# Reading a minibinder's interface with a FAS1-like dehydratase domain

The surface this binder covers combines a stretch of β-strand, whose backbone offers hydrogen bonds, with neighboring helices bearing aliphatic and aromatic side chains. It belongs to a FAS1-like dehydratase domain-containing protein from Bacillaceae.

Target sequence: MTNEHIELHRYTHTINEKQVEALKNVIGINDAGNLVPPTYATVIDFHGGMSFEKLTDLLAFDPSCVLHGSQQYKYISPIFTGDTIEAAVFLTGKTTKRGRTFVKLETKYNRGGECVMISRSTLIEQKGDRYV

Starting 90-residue minibinder: MKYLLVDINEQGGANLYKSEATAKSFSFEYNEKLTKNPKLKKVIKKYFPKPETKPVVGAVPIEKGEEITEKVLEEKLKKVLKIKKIFYDN

All structures and binding changes here are computed from modelled interfaces, not measured. Each design is built on the current lead, initially the starting sequence, and compared with it. Replaced residues are the binder's; the partners they touch are the target's.

## 1. Positions 28, 29 and 86

In the binder's third strand, Phe28 lies against the target's His68 and Gln71, and Glu29 against Ser70. Helical Ile86 touches Ala22, Leu23 and Val26. What does p.Phe28Lys/p.Glu29Asp/p.Ile86Glu do?

Prediction: This design is expected to be a much weaker binder. No reliable pose emerges, plausibly because charges replace two hydrophobic contact residues.

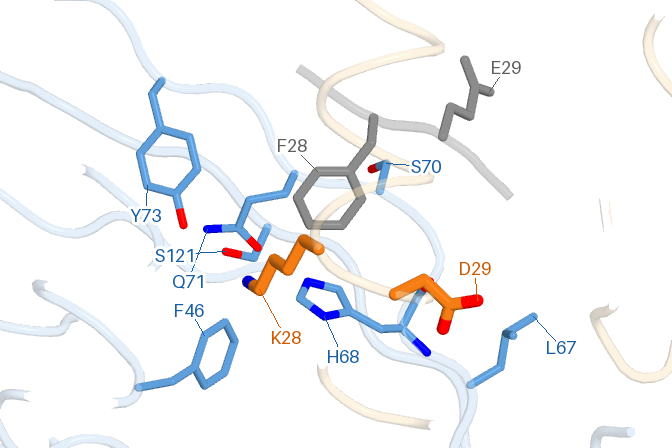
Binder p.Phe28Lys/p.Glu29Asp overlaid on the earlier pose near His68, Ser70 and Gln71, with old side chains gray, new ones orange and target residues blue. Dashes in these pictures mark polar contacts in a single prediction; the text goes by what most predictions agree on, which may be fewer bonds.

## 2. Positions 26, 27 and 30

Along that strand, Phe26 contacts the target's Pro38, Thr39, Thr42 and Tyr73, Ser27 meets Gln72, and Tyr30 covers Leu67 and Gly69. How does p.Phe26Trp/p.Ser27Leu/p.Tyr30Lys fare?

Prediction: It is computed to be highly unfavorable, and the model cannot place it with confidence. Phe26 and Tyr30 also pair with the target's backbone, so disturbing their fit may unsettle the strand.

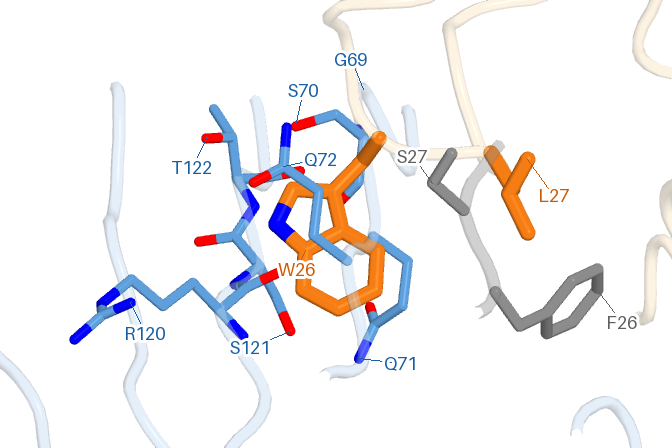
Binder p.Phe26Trp/p.Ser27Leu overlaid on the earlier pose, beside target Ser70, Gln71 and Gln72.

## 3. Positions 13 and 28

Gly13, in the second strand, has no stable partner, while Phe28 both packs and pairs backbones with the target's Gln71. What follows from p.Gly13Val/p.Phe28Gln?

Prediction: Binding is predicted to diminish. The binder sits differently, and neither new residue holds a contact. Losing the ring is a likely cause, though valine also restricts a formerly flexible backbone.

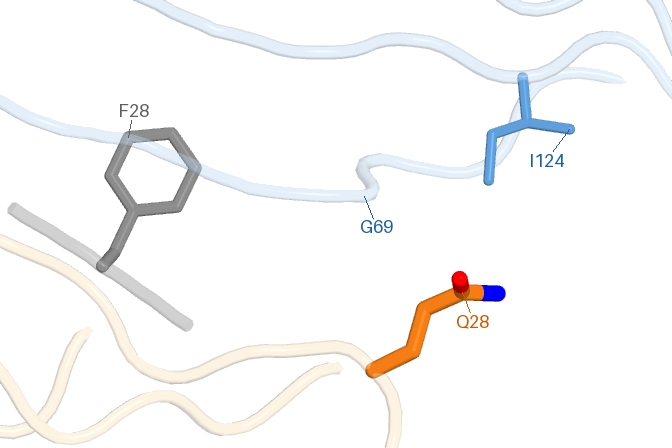
Binder p.Phe28Gln near target Gly69 and Ile124, with the old binder overlaid on the new pose.

## 4. Positions 27 and 29

Ser27 and Glu29 rest on the target's Gln72 and Ser70. What happens with p.Ser27Phe/p.Glu29Asp?

Prediction: The pair is predicted to be strongly deleterious, leaving no dependable pose. Phenylalanine may crowd the strand pairing, and aspartate generally suits strands less well than glutamate.

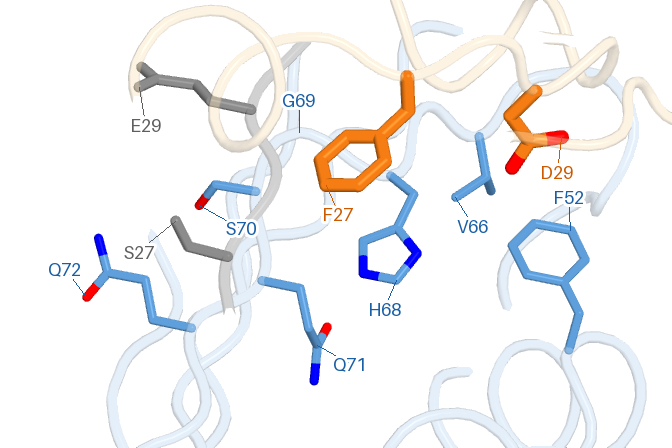
Binder p.Ser27Phe/p.Glu29Asp overlaid on the earlier pose, near target Ser70 and Gln72.

## 5. Positions 15 and 82

Asn15, in the second strand, grazes the target's Tyr131; Lys82, in the third helix, has no lasting contact. What comes of p.Asn15Glu/p.Lys82Glu?

Prediction: These replacements are predicted to boost binding greatly, and both carry forward in the new lead. Glu15 brushes Leu67 and Glu82 leans on Val26. The pose shifts, bringing binder Tyr3 onto Thr39 and Ala21 onto Pro38, although binder Glu10 nears the like-charged Glu53. The modest glutamate contacts hardly explain the gain, which may reflect the overall reseating.

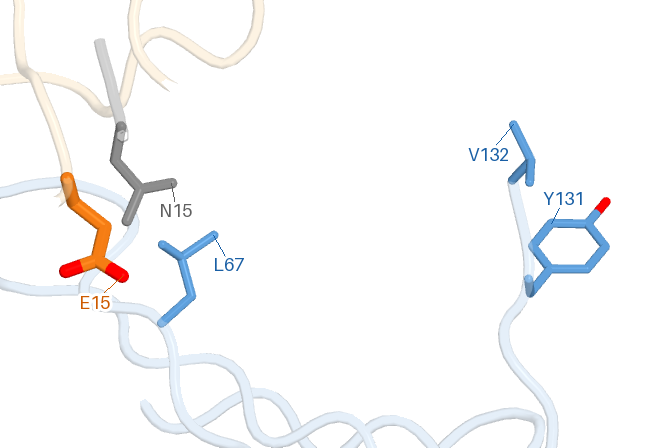
Binder p.Asn15Glu near target Leu67, Tyr131 and Val132.

## 6. Positions 25, 86 and 88

Strand residue Ser25 skims the target's Pro38, Tyr73 and Tyr75. In the helix, Ile86 now touches Gln19 and Ala22, and Tyr88 hydrogen-bonds to His47 and the Phe46 backbone. Where does p.Ser25Leu/p.Ile86Ser/p.Tyr88Ser land?

Prediction: It is far inferior by the score, with no trustworthy pose. Serines probably offer too little surface to hold the helix, though Leu25 may contribute.

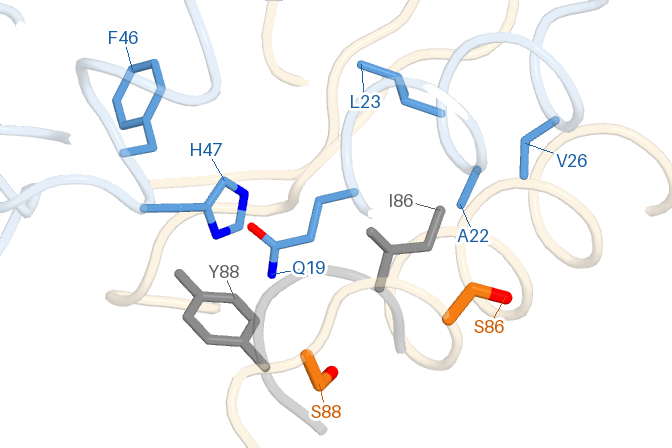
Binder p.Ile86Ser/p.Tyr88Ser overlaid on the earlier pose, by target Gln19, Ala22, Phe46 and His47.

## 7. Positions 26, 28 and 88

Phe26 sits against the target's Pro38, Thr39, Thr42 and Tyr73, Phe28 against Phe46, His68, Gln71 and Tyr73, and Tyr88 against His47. What is the effect of p.Phe26Met/p.Phe28Leu/p.Tyr88Arg?

Prediction: A much weaker binder is expected. In a shifted pose, Met26 touches Thr39 and Tyr75, Leu28 makes only glancing contact, and Arg88 disengages. Both strand positions lose their backbone pairing, suggesting that hydrophobicity cannot substitute for ring shape.

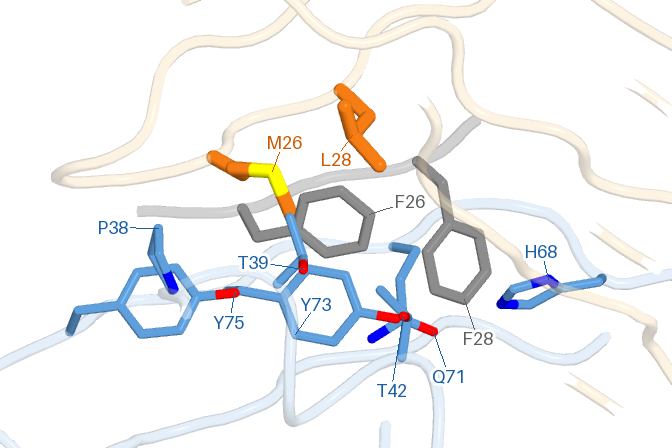
Binder p.Phe26Met/p.Phe28Leu among target Thr39, Gln71, Tyr73 and Tyr75.

## 8. Positions 25 and 83

Ser25 lightly touches the target's Pro38, Tyr73 and Tyr75, while helical Ile83 rests on Leu23 and Val26. How does the interface respond to p.Ser25Gln/p.Ile83Leu?

Prediction: The change is computed to be very unfavorable. Leu83 keeps those partners and adds Ile27, but Gln25 has no steady contact, the pose moves, and binder Tyr17 loses its packing and hydrogen bond at His68. Position 25 may need a small residue, although the replacements are not separated.

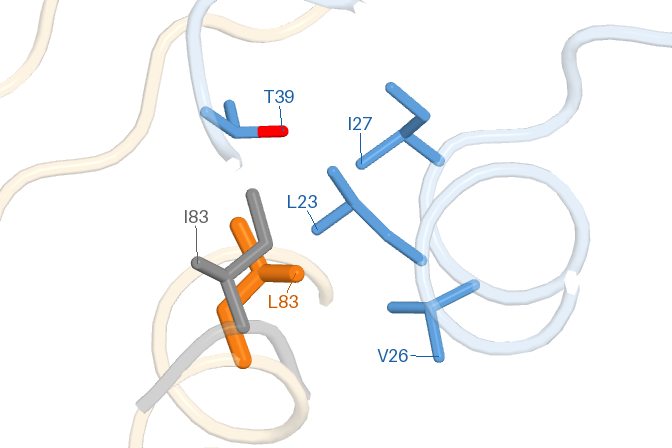
Binder p.Ile83Leu by target Leu23, Val26 and Ile27, with the old binder overlaid on the new pose.

## 9. Positions 7, 19 and 55

Strand residues Asp7 and Ser19 lack stable contacts, and loop residue Pro55 touches the target's Ser51. What does p.Asp7Tyr/p.Ser19Ala/p.Pro55Arg bring?

Prediction: The combination is predicted to be beneficial, and all three replacements enter the new lead. Tyr7 packs against Phe46 and His68. Arg55 lies along Phe46 and Phe52 and hydrogen-bonds to the Met50 backbone, while Ala19 stays uninvolved. Binder Asn9 and Phe87 gain hydrogen bonds, Val57 and Tyr88 lose theirs to His47, and Glu10 leaves Glu53. Better coverage of the aromatic patch probably helps, since both a ring and arginine's flat, charged tip suit such surfaces.

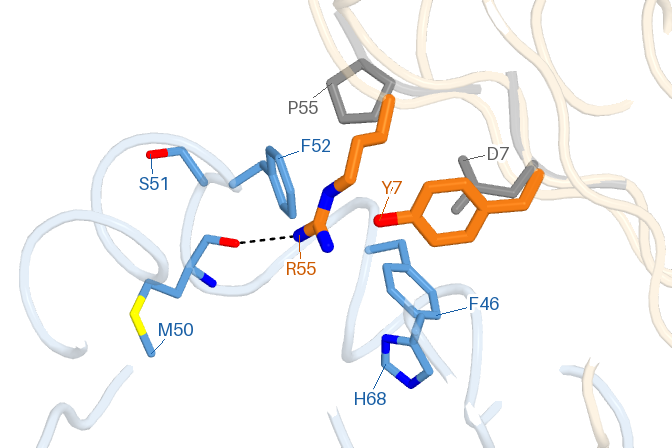
Binder p.Pro55Arg/p.Asp7Tyr around target Phe46, Met50, Phe52 and His68.

## 10. Positions 28 and 87

Phe28 adjoins the target's Phe46, His68, Gln71 and Tyr73. Helical Phe87 nestles among Gln19, Leu23, Tyr40, Val43 and His47. What should we expect of p.Phe28Glu/p.Phe87Tyr?

Prediction: Binding is predicted to diminish sharply. The pose shifts, Glu28 finds no stable partner, and Tyr87 retains only Gln19 and Val43. A carboxylate and an added hydroxyl both seem ill suited to these largely nonpolar sites.

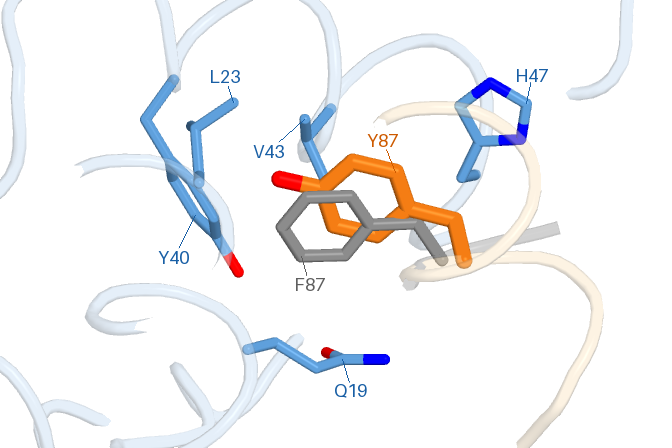
Binder p.Phe87Tyr among target Gln19, Leu23, Tyr40, Val43 and His47.

## 11. Positions 11 and 57

Loop residue Gln11 touches the target's Ser64 and Val132, and Val57, in the fourth strand, touches Phe46. How does p.Gln11Ile/p.Val57Asn compare?

Prediction: It is inferior by the score. Ile11 keeps only Val132, Asn57 just grazes Thr42 and Phe46, and binder Phe28 and Arg55 both lose Phe46. A polar amide may loosen the cluster around that ring.

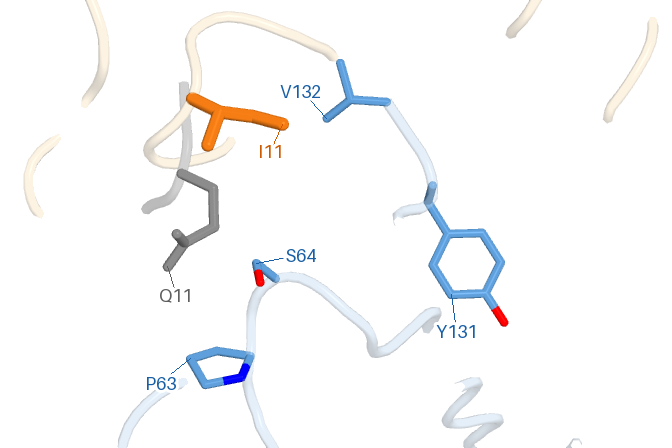
Binder p.Gln11Ile near target Ser64 and Val132.

## 12. Positions 55 and 87

Arg55 spans the target's Phe46 and Phe52 and bonds to the Met50 backbone; Phe87 fills the site around Leu23, Tyr40 and Val43. What results from p.Arg55Trp/p.Phe87Met?

Prediction: This pair is computed to be unfavorable. Trp55 touches both phenylalanines and Ser51 but lacks the hydrogen bond, and Met87 no longer packs against Leu23, Tyr40 or His47. Either loss could be responsible.

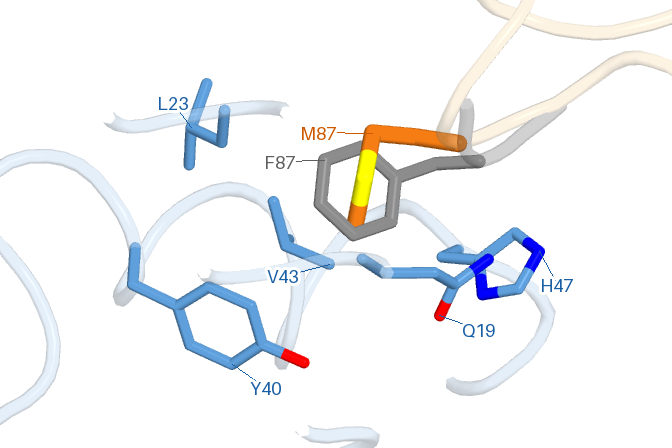
Binder p.Phe87Met beside target Leu23, Tyr40, Val43 and His47.

## 13. Positions 9 and 26

Asn9, in the first strand, hydrogen-bonds to the target's Tyr131 backbone, while Phe26 pairs with Tyr73 and packs near Pro38. What does p.Asn9Met/p.Phe26Gly change?

Prediction: The design is expected to be a far weaker binder. Met9 reaches Phe52, Val66, Leu67 and His68, but the pose moves and Gly26 pairs with Tyr75 instead. Without the ring, the strand may slip out of register.

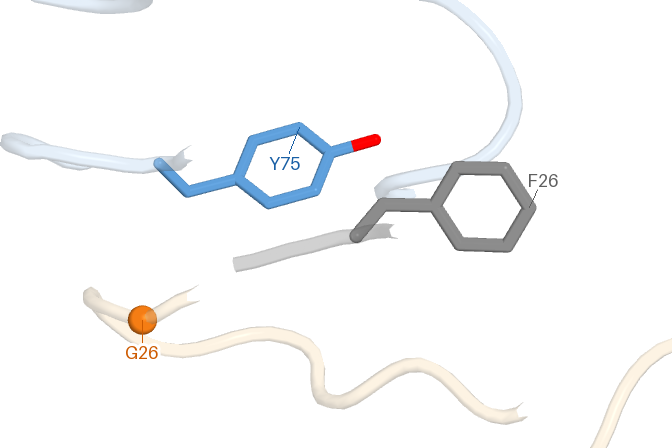
Binder p.Phe26Gly by target Tyr75, with the old binder overlaid on the new pose.

## 14. Positions 7, 26 and 29

Tyr7 covers the target's Phe46 and His68, Phe26 pairs with Tyr73, and Glu29 now skims Gly69 and Ser70. How does p.Tyr7Ala/p.Phe26Arg/p.Glu29Asp perform?

Prediction: It is predicted to be severely deleterious. Ala7 loses contact, Arg26 pairs with Tyr75, binder Phe28 pairs with Tyr73, and Asp29 meets Gln72. The strand has slid by two residues, again suggesting that Phe26 helps set its register.

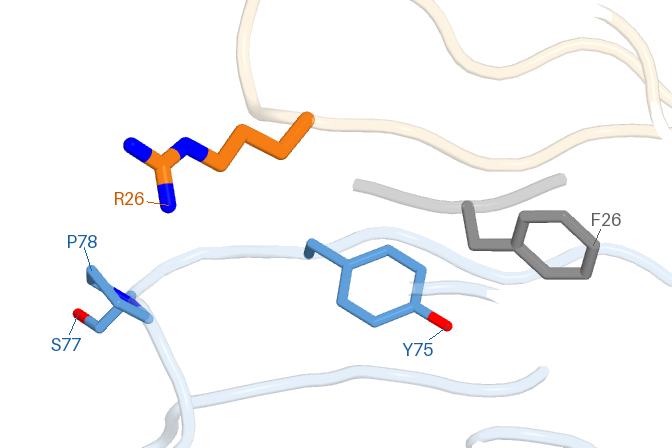
Binder p.Phe26Arg near target Tyr75, Ser77 and Pro78, with the old binder overlaid on the new pose.

## 15. Positions 15 and 24

Glu15 lies against the target's Leu67, and loop residue Lys24 pairs backbones with Tyr75. What follows from p.Glu15Gln/p.Lys24Glu?

Prediction: The change is predicted to be neutral, so the current lead stays. Gln15 brushes Leu67 and Tyr131, and Glu24 keeps the Tyr75 bond, probably because that bond needs only main-chain atoms.

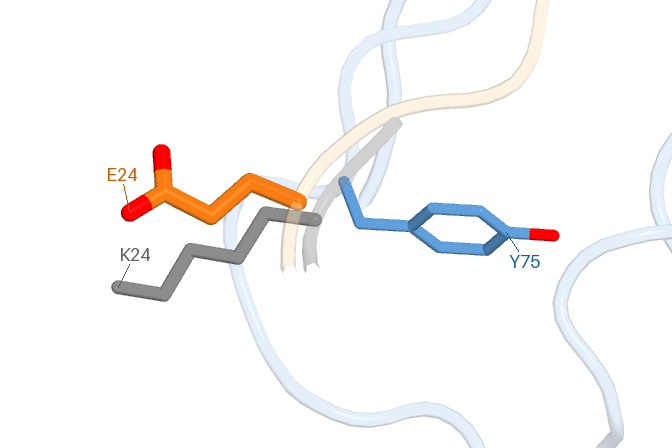
Binder p.Lys24Glu next to target Tyr75.

## 16. Positions 9 and 25

Asn9 bonds to the target's Tyr131 backbone, and Ser25 lies lightly against Pro38, Tyr73 and Tyr75. What happens with p.Asn9Val/p.Ser25Met?

Prediction: By the score, it is greatly inferior. Val9 loses contact, and the pose shifts, putting Met25 on His68 and Gly69, well along the target strand. Bulk at position 25 may displace the binder, though the lost hydrogen bond could also matter.

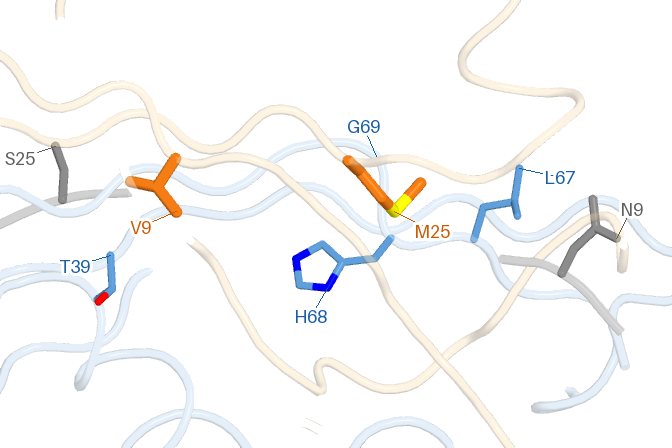
Binder p.Ser25Met/p.Asn9Val near target Leu67, His68 and Gly69, with the old binder overlaid on the new pose.

## 17. Positions 27 and 86

Ser27 touches the target's Gln72; Ile86 packs against Gln19 and Ala22 and bonds to Gln19 through its backbone. What does p.Ser27Tyr/p.Ile86Gly do?

Prediction: Binding is predicted to diminish steeply. Tyr27 contacts Ser70 and Gln72. Gly86 keeps the hydrogen bond but no packing, and binder Phe87 stops packing against His47. Glycine may destabilize the helix, though tyrosine's bulk could share the blame.

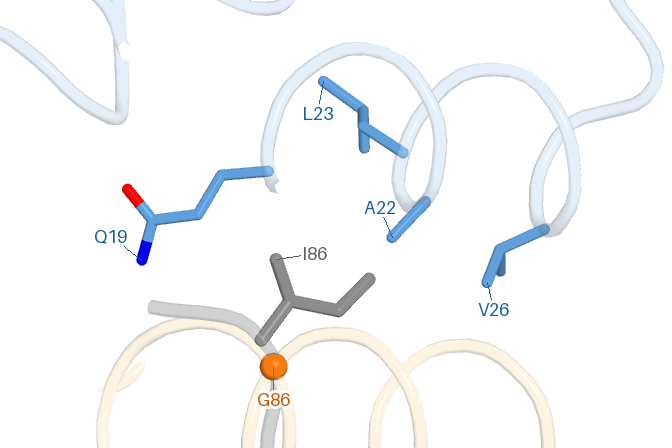
Binder p.Ile86Gly facing target Gln19, Ala22, Leu23 and Val26.

## What this target asks of a binder

The best design overall is design 9, carrying p.Asp7Tyr/p.Asn15Glu/p.Ser19Ala/p.Pro55Arg/p.Lys82Glu. Its interface is modelled with confidence, and it is expected to be a much stronger binder than the start.

Final sequence: MKYLLVYINEQGGAELYKAEATAKSFSFEYNEKLTKNPKLKKVIKKYFPKPETKRVVGAVPIEKGEEITEKVLEEKLKKVLEIKKIFYDN

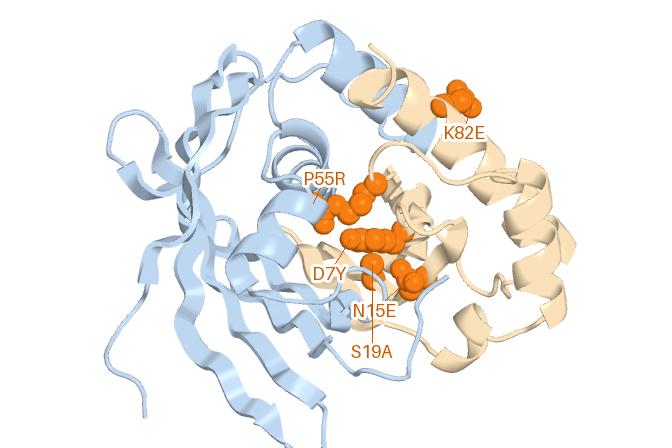
The whole final complex, with the target pale blue, the binder pale orange and side chains that differ from the start as orange spheres.

Because replacements come in groups, each position's role is an inference. The predictions favor a binder strand whose residues 24, 26, 28 and 30 pair with the target's Tyr75, Tyr73, Gln71 and Gly69. They favor phenylalanine at 26 and 28, tyrosine at 30, and small residues at 25 and 27, while position 24 tolerates either charge.

Around the target's Phe46, Phe52 and His68, they favor binder Tyr7, Tyr17, Arg55 and Val57, with Asn9 bonding to Tyr131 nearby. Against the target's helices, they favor binder Ile83, Ile86, Phe87 and Tyr88, with glutamate at 82.

The predictions disfavor removing the strand's aromatic rings, enlarging its serines, putting aspartate at 29, and exchanging the helix's hydrophobic contact residues for small or charged ones.